# Substitutions in a minibinder against a bacterial helix-turn-helix protein

An arginine projects from a helix of the target, a bacterial helix-turn-helix domain-containing protein, into a cluster of acidic side chains on a 90-residue minibinder. All structures and binding outcomes here are computed, and none has been tested by experiment.

Target sequence: MSGTLVTVEQAAEQLKLHPKTVIRYIRQGRLPATRIGKAYRIERARLDEFAGVTSGHTDAGRAVRTTCIVDIPHTTREDAARITTVLNAAAMTGDAATSPLQIDTAFDPLAGSLKVVLIGSPSDAARLLDMLHLLLDSRP

Starting binder: SRLEELKRALKEFAEKHEEYFSPELREQTRHFLEFLETASENEARVVAMFLDILVDRFYRVGKRHGLEDSKAWKRLIEIGEDFIEEVEAQ

In silico complex, binder last:
């Protein structure tokens, strides 16, 4: 069985993504690839595996779900609304119909705090937590 | 600024091609534009993460609906990908 390698352009066609997006996914560690000089090569098996995840296929009996609860003190109503809007928008699945990322937020105006509950795959939850961190870190 | 350039490209793309957006993508785009109105350069990494999600969807709208000759679509994809690349290189 040969280890078939494909180019970034071939992977982009299969995934229906821009070639620069495929390169970005490789640099981010989301799609494993081997670098040969300045070119990336992706194993067919890894690409097929990645395509299965991104296609929105339901894989009953193998789905890992995580629940994250984030308590954010010292949050104004305006900040809470802004954070909630960004997280909800980022969680929308548009064209995909599977394992949705669930987000619930609750703002306590008396305590000045925001509680965020994220439920989804570990990778989705990690991505949203990173976004939340950046939002909080960018506040003055 | 790069943020203003991105905002202009996105507004133009949405104005010309929003008829092809799913309801969810239309709502996401509206939220992103609202975020961009108040975003500062300190928030460039948040913008890039938000854009990472959306640029793939915008790309697919163009491919699905034959927009390969649309200057608005090509400009948005180019500017969006360049923005993400530049921010991630920092």
């Amino acid at each position: 069985m040969s280890g078939t390698l494909v180019t970034v352009e071939q992977a982009a066609e299969q995934l229906k993504l821009h070639p620069k997006t495929v390169i970005r996914y490789i640099r981010q560690g989301r799609l494993p690839a081997t670098r040969i000089g300045k070119a990336y090569r992706i194993e067919r098996a890894r690409l097929d595996e990645f395509a299965g995840v991104t296609s929105g296929h339901t894989d009953a009996g193998r789905a890992v779900r995580t629940t994250c609860i984030v308590d954010i003190p010292h949050t104004t109503r305006e900040d809470a609304a802004r954070i909630t809007t960004v997280l909800n928008a980022a969680a929308m699945t548009g064209d995909a119909a599977t394992s949705p990322l669930q987000i619930d937020t609750a703002f306590d105006p008396l305590a000045g705090s925001l509680k965020v509950v994220l439920i989804g795959s570990p990778s989705d939850a990690a991505r949203l937590l990173d976004m939340l961190h950046l939002l909080l870190d960018s506040r003055p | 600024s790069r943020l203003e350039e991105l905002k202009r490209a996105l507004k133009e793309f949405a104005e010309k091609h929003e008829e092809y957006f799913s309801p969810e993508l239309r709502e996401q785009t509206r939220h992103f534009l609202e975020f961009l109105e108040t975003a500062s350069e300190n928030e460039a990494r948040v913008v890039a993460m938000f854009l990472d999600i959306l640029v793939d969807r915008f790309y697919r709208v163009g491919k699905r609906h034959g927009l390969e000759d649309s200057k608005a679509w090509k400009r948005l994809i180019e500017i969006g990908e360049d923005f993400i690349e530049e921010v991630e290189a920092q």

That arginine is Arg24, which forms a basic patch with the target's Lys20, Arg30 and Arg127, facing binder helices 3 and 4. Binder helices 2 and 3 cover a nonpolar target surface made of Val86, Ala89, Ala90, Met131, Leu134 and Leu135. Each mutant is built on, and compared with, the best binder so far, which I call the working design. Substitutions are always in the binder.

## F50E

The predicted interface of F50E is about as good as that of the starting binder, which remains the working design. Phe50, on helix 3, rests on the target's Val86 and Ala89. With glutamate the pose shifts, and the new side chain touches Ala90 and forms a salt bridge with Arg127. That pairing may compensate for the lost ring.

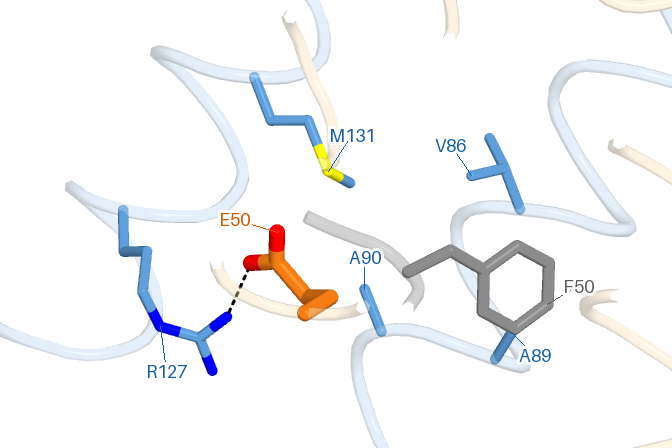
F50E beside target Val86, Ala89, Ala90 and Arg127, with the old side chain gray, the new one orange and target residues blue. In every panel, a dashed line is a polar contact in that particular model; the description keeps to bonds found in a majority of the models.

## R45G/E81R

R45G/E81R is predicted to make binding neither stronger nor weaker, and is not kept. Glycine on helix 3 gives up most of the contact with target Leu134. On helix 4, Arg81 loses the glutamate's bonds to target Thr21 and Arg24 and lies against His18 and the like-charged Lys20. The contacts do not explain why this costs so little.

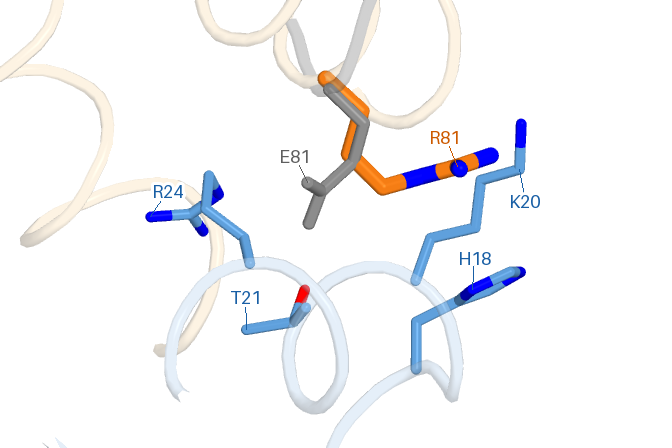
E81R with target His18, Lys20, Thr21 and Arg24.

## E24S/Y59R

With E24S/Y59R, binding is expected to increase, and this becomes the working design. On helix 2, Ser24 hydrogen-bonds to the backbone of target Gly94, which the glutamate only touched. On helix 3, Arg59 keeps the tyrosine's contact with target His18 but leaves Lys16 and Leu17 and approaches the positive Lys20. The serine's bond looks helpful, though neither substitution is tested alone.

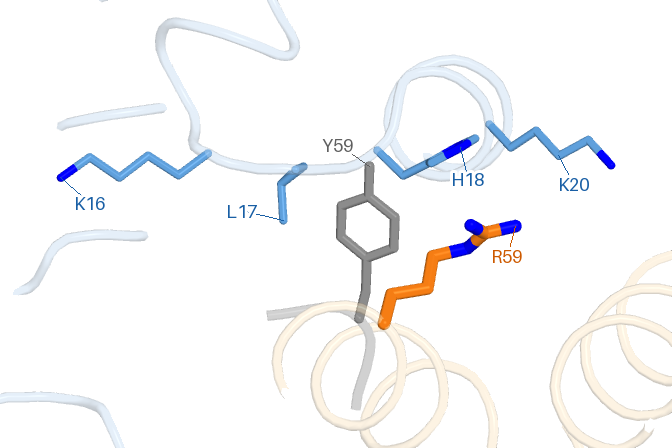
Y59R with target Lys16, Leu17, His18 and Lys20.

## M49I

The computed verdict on M49I is reduced binding, so methionine stays. Met49, on helix 3, lies across target Asp130 and Met131, whereas isoleucine touches Arg127 and Met131. The binder's Ser24 also loses its bond to Gly94. A flexible, unbranched chain probably follows this surface better than a β-branched one.

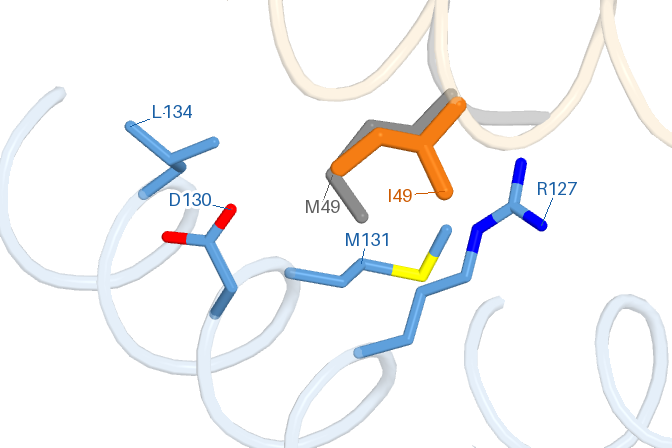
M49I among target Arg127, Asp130, Met131 and Leu134.

## F35H/E85M

The modelled interface of F35H/E85M is far worse than the working design's, and the mutant cannot be placed reliably. Phe35, on helix 2, normally covers target Arg82, Val86 and Leu135, while Glu85, on helix 4, only grazes Arg27. I suspect the smaller, polar histidine suits that greasy patch poorly, although the methionine may contribute.

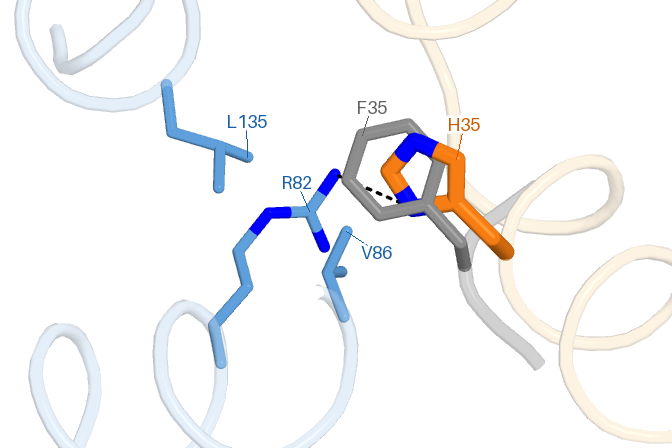
F35H with target Arg82, Val86 and Leu135.

## S24V/D52Y

The predicted effect of S24V/D52Y is much weaker binding, with no trustworthy model of the complex. Valine lacks the hydroxyl that serine can offer target Gly94. Tyrosine removes the charge with which Asp52, on helix 3, pairs with target Arg24 and Arg30, and it adds bulk. Either change could be responsible, and neither is kept.

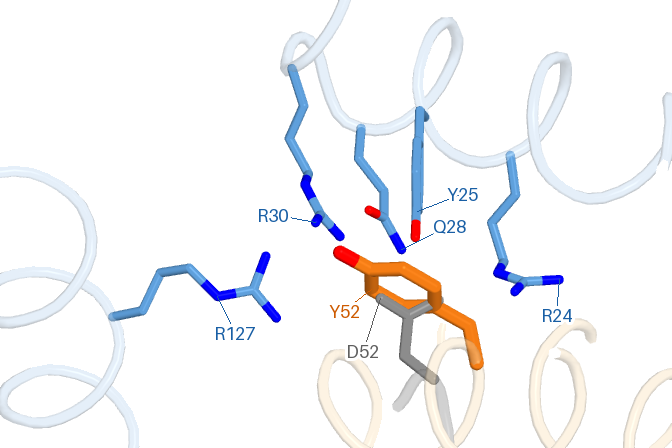
D52Y laid onto the earlier design's pose, near target Arg24, Tyr25, Arg30 and Arg127.

## F21M/F50W

F21M/F50W is expected to bind more strongly, and both substitutions are carried forward. Trp50 keeps the phenylalanine's contacts with target Val86 and Ala89 and extends to Ala90. Binder position 21, in a loop, makes no lasting target contact with either side chain. Wider nonpolar coverage is a plausible cause, but an indirect effect of Met21 remains possible.

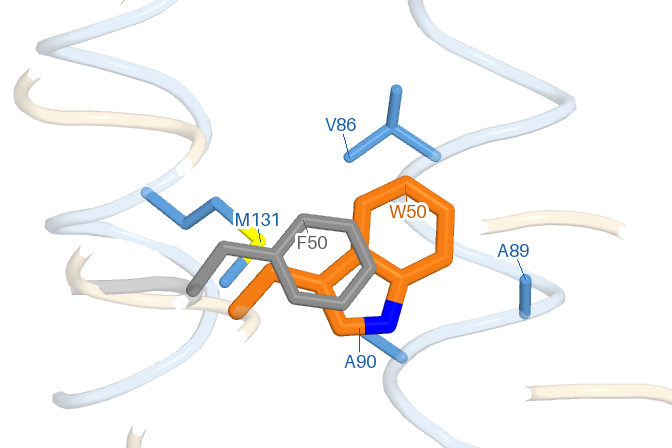
F50W with target Val86, Ala89, Ala90 and Met131.

## R59Y

For R59Y the prediction is reduced binding, and the working design keeps its arginine. Tyrosine trades a hydrogen bond to target Thr21 for packing against Leu17 and His18. Nearby, binder Asp56 gains a salt bridge to Arg24 while binder Glu85 loses one to Lys20. In this background, the polar losses seem to outweigh the gains.

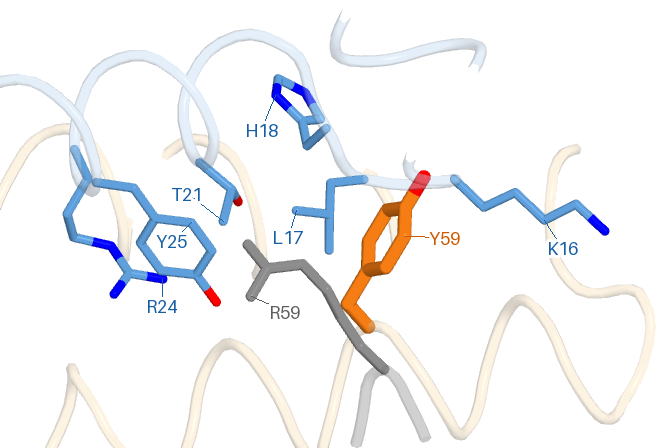
R59Y with target Leu17, His18, Thr21 and Arg24.

## R57H/E81Q

R57H/E81Q gives a far poorer predicted interface, with no dependable placement, and is dropped. Arg57, on helix 3, hydrogen-bonds to the target backbone at Met92 and Thr93, which histidine may be too short to reach. Binder Glu81 bonds to target Thr21, and glutamine removes its charge. Since an earlier mutant tolerates arginine at 81, charge loss alone is an unconvincing explanation.

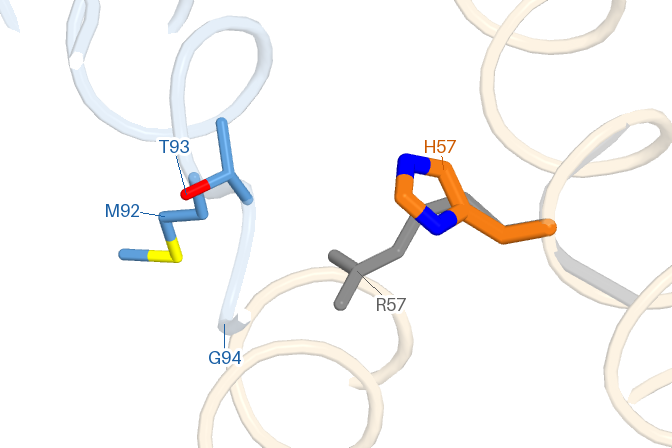
R57H laid onto the earlier design's pose, beside target Met92, Thr93 and Gly94.

## W50L

W50L is predicted to strengthen binding, and it joins the working design. Leucine retains the contacts with target Val86, Ala89 and Ala90 and adds Met131. Along binder helix 2, His31 picks up target Asn88 and Glu34 picks up Thr85. This single substitution suggests that fit matters more than size here, with leucine settling between the target helices better than a broad ring.

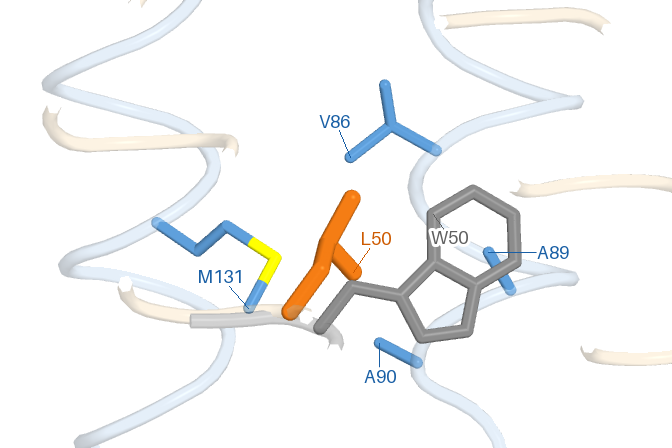
W50L among target Val86, Ala89, Ala90 and Met131.

## D52L/R60E

With D52L/R60E, binding is expected to decrease, so the pair is set aside. Leu52 loses the aspartate's salt bridge to target Arg24 and finds no steady partner. Further along helix 3, Arg60 only brushes target Lys16 and Leu17, and glutamate loses even that. The missing salt bridge is the more obvious cost, though it is not isolated.

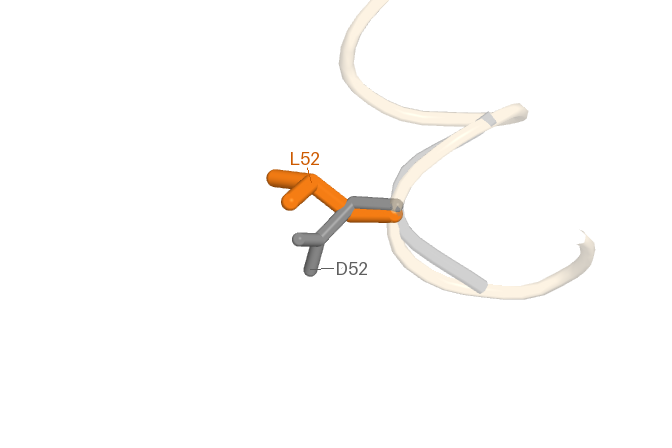
D52L with the old binder laid onto the new pose and no target residue close enough to draw.

## L50G/R57H

The computed verdict on L50G/R57H is greatly reduced binding, and no convincing complex emerges. Glycine removes the side chain that fills the space among target Val86, Ala89, Ala90 and Met131, and may also loosen helix 3. Binder Arg57 has no steady partner in this working design, so I lean toward the glycine as the cause, without excluding the histidine.

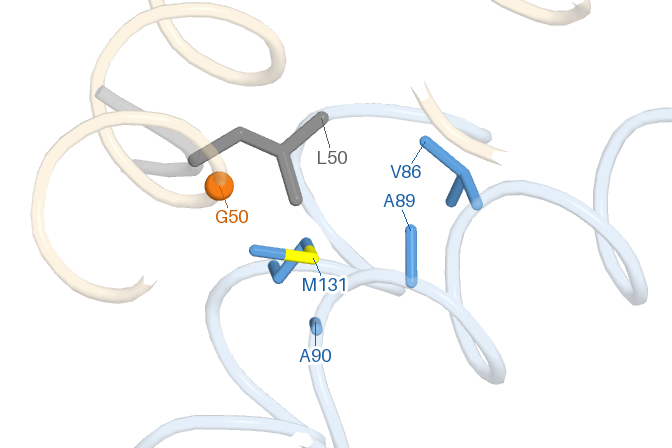
L50G with target Val86, Ala89, Ala90 and Met131.

## D56P/R59Y

The interface predicted for D56P/R59Y is better, and this mutant becomes the working design. On helix 3, Pro56 sits against target Leu17, which the aspartate hardly reaches. Tyr59 exchanges the arginine's hydrogen bond to target His18 for packing across Lys16, Leu17 and His18.

R59Y alone is unfavorable in the earlier background, so context appears to matter. Proline and tyrosine may form a joint nonpolar face over Leu17, or proline may carry the gain despite its usual cost in a helix. Binder position 50 also differs between the two backgrounds.

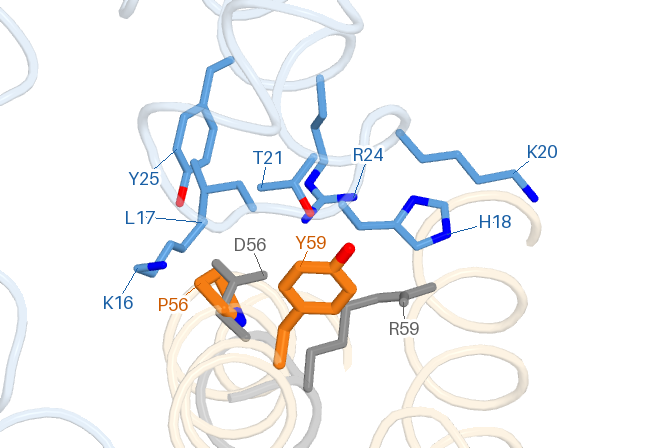
D56P and R59Y with target Lys16, Leu17, His18 and their neighbors.

## E27F/R57H

E27F/R57H leaves predicted binding about where it is, and is not adopted. On helix 2, Glu27 has no steady partner, whereas phenylalanine reaches target Asn88 and Thr93. His57 loses the arginine's hydrogen bond to the backbone of target Met92. Gain and loss may cancel, or both may be small; either way, histidine at 57 does not always disrupt the modelled complex.

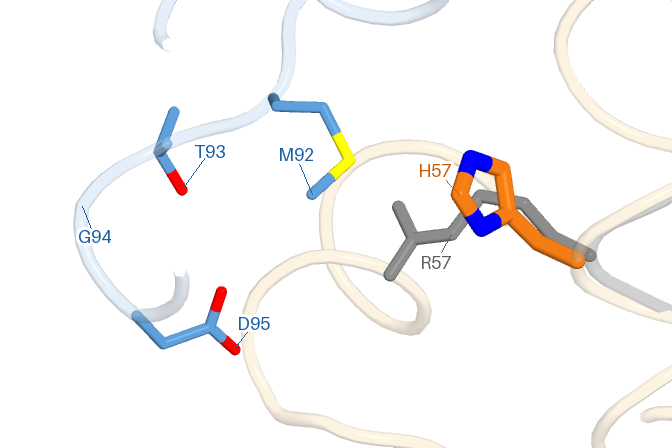
R57H beside target Met92, Thr93, Gly94 and Asp95.

## Q28M/I84E

Binding is expected to fall with Q28M/I84E, and the working design stands. The binder's Gln28, on helix 2, hydrogen-bonds to the target backbone at Ala89 and Met92; methionine packs there but cannot replace those bonds. On helix 4, Glu84 adds a salt bridge to target Arg24, where isoleucine only packs, yet binder Asp52 loses its own bridge to that arginine and binder Glu85 its bridge to Lys20. The extra acid may simply compete for an occupied partner.

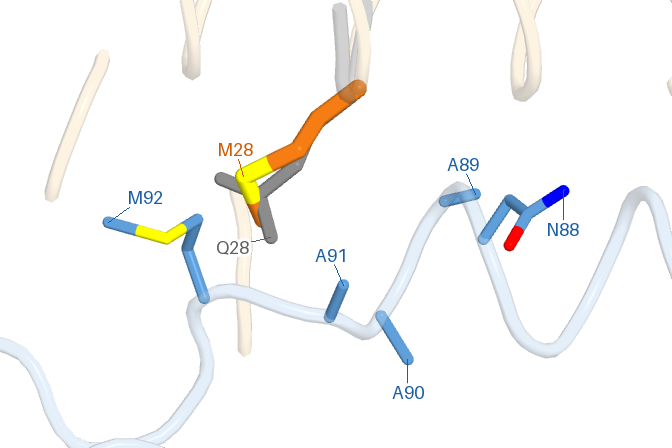
Q28M with target Ala89, Ala90 and Met92.

## L50F/P56I

The prediction for L50F/P56I is sharply reduced binding, so neither is kept. Phe50 touches target Val86 and Ala89 but loses the leucine's contacts with Ala90 and Met131. Ile56 keeps target Leu17 and adds Thr21. Binder helix 2 also loses contacts with Thr85 and Asn88, roughly reversing the gains of W50L. That points toward the ring, although removing proline may matter too.

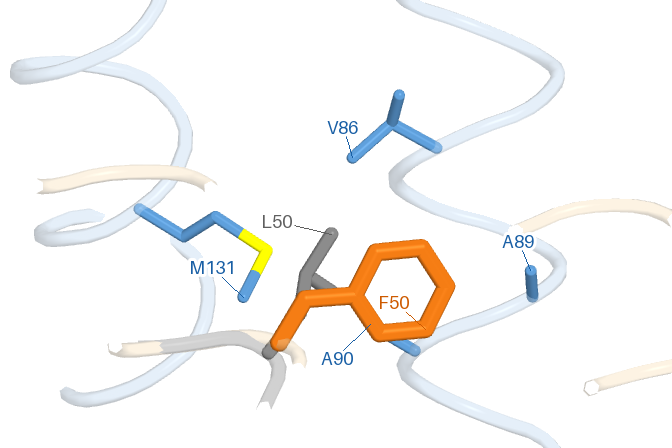
L50F among target Val86, Ala89, Ala90 and Met131.

## E27W

The modelled interface of E27W is about equal to the working design's, so glutamate stays. Tryptophan reaches target Asn88 from a previously unengaged position, while binder Arg57 loses its bond to Met92. As with the mutant carrying phenylalanine here, an added aromatic contact brings no apparent net benefit.

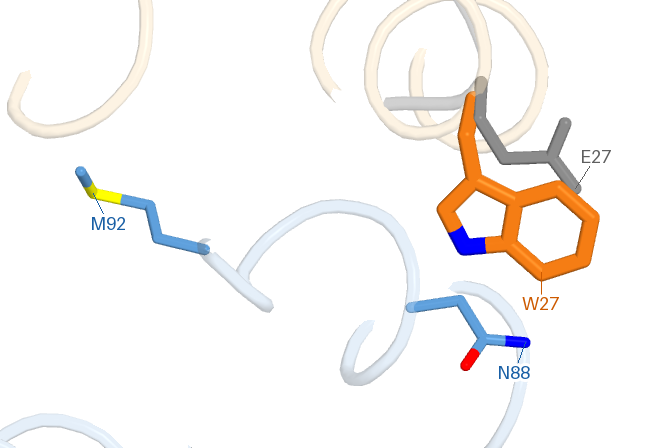
E27W beside target Asn88 and Met92.

## Q28K/D52G

The expected effect of Q28K/D52G is weaker binding, and it is not carried forward. Lys28 lies along target Ala89, Ala91 and Met92 without the glutamine's hydrogen bonds to the backbone. Gly52 gives up salt bridges to target Arg24, Arg30 and Arg127. Both remove well-matched polar interactions, so the cost cannot be assigned to just one.

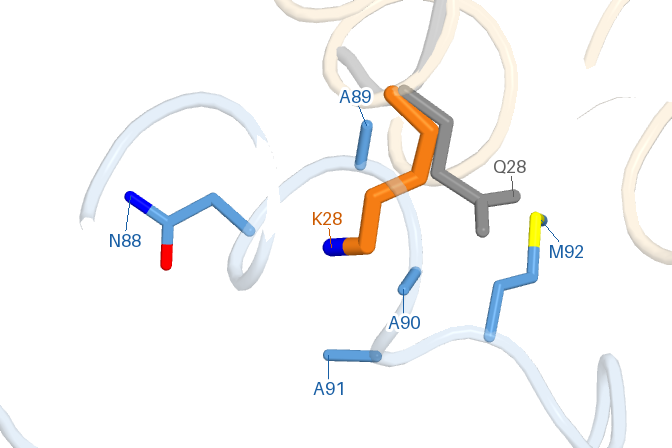
Q28K with target Ala89, Ala91 and Met92.

## P56R

With P56R, binding is expected to decrease, and proline stays. Arginine still touches target Leu17 but brings a positive charge close to Arg30. Elsewhere the binder gains contacts with the target's Tyr25 and Gln28 and loses others with Thr85, Asn88 and Asp130. Repulsion from the basic patch is a reasonable inference, as is a change in helix shape without proline.

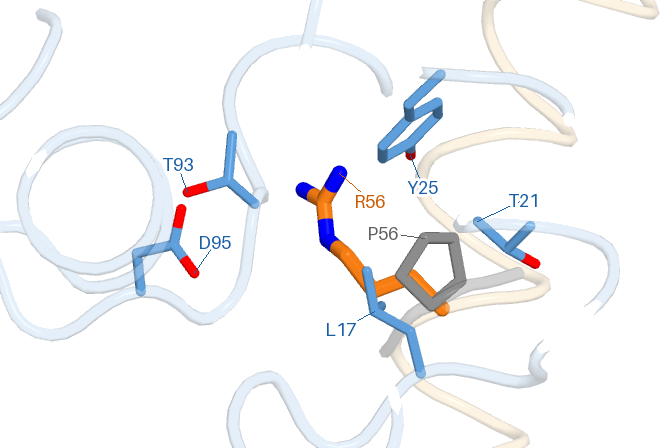
P56R with target Leu17, Thr21, Tyr25, Thr93 and Asp95.

## F21M/E24S/F50L/D56P

The best design overall is the D56P/R59Y mutant, whose interface is confidently modelled and predicted to be far better than the starting one. Its net substitutions are F21M/E24S/F50L/D56P, with position 59 back at tyrosine.

Final binder: SRLEELKRALKEFAEKHEEYMSPSLREQTRHFLEFLETASENEARVVAMLLDILVPRFYRVGKRHGLEDSKAWKRLIEIGEDFIEEVEAQ

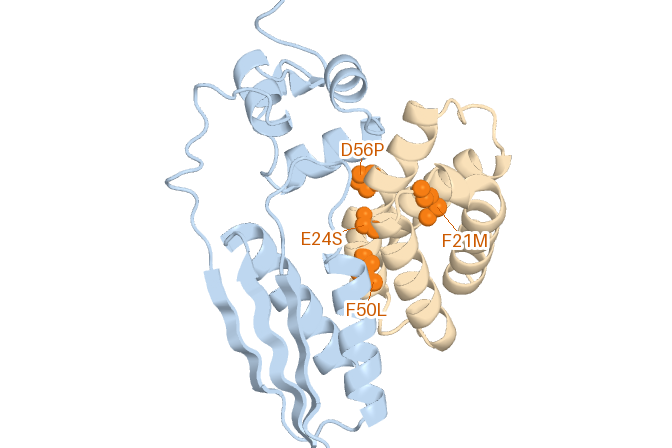
The final complex, with the target pale blue, the binder pale orange and side chains that differ from the start as orange spheres.

## What this target wants from a binder

The predictions favor a closely fitted nonpolar center. Leucine is the preferred residue tried at binder position 50, where it reaches target Val86, Ala89, Ala90 and Met131 together. Around it, the binder's Phe35, Val46, Met49 and Ile53 cover the rest of that surface, with methionine preferred to isoleucine at 49.

Beyond the center, they favor a glutamine at binder position 28 to bond with the target backbone, and an aspartate at 52 to meet target Arg24, Arg30 and Arg127, although the evidence for both comes from paired substitutions. Acids on helix 4 complement target Lys20 and Arg24, but the one at 81 can be replaced in at least one setting. Over target Leu17 and His18, the favored arrangement is binder Pro56 together with Tyr59.

The predictions argue against arginine at binder position 56, and against combinations that strip the side chain from 50 or return it to phenylalanine, put histidine at 35, or remove the polar partners at 28 and 52. Aromatic residues at 27 add contact without improving predicted binding.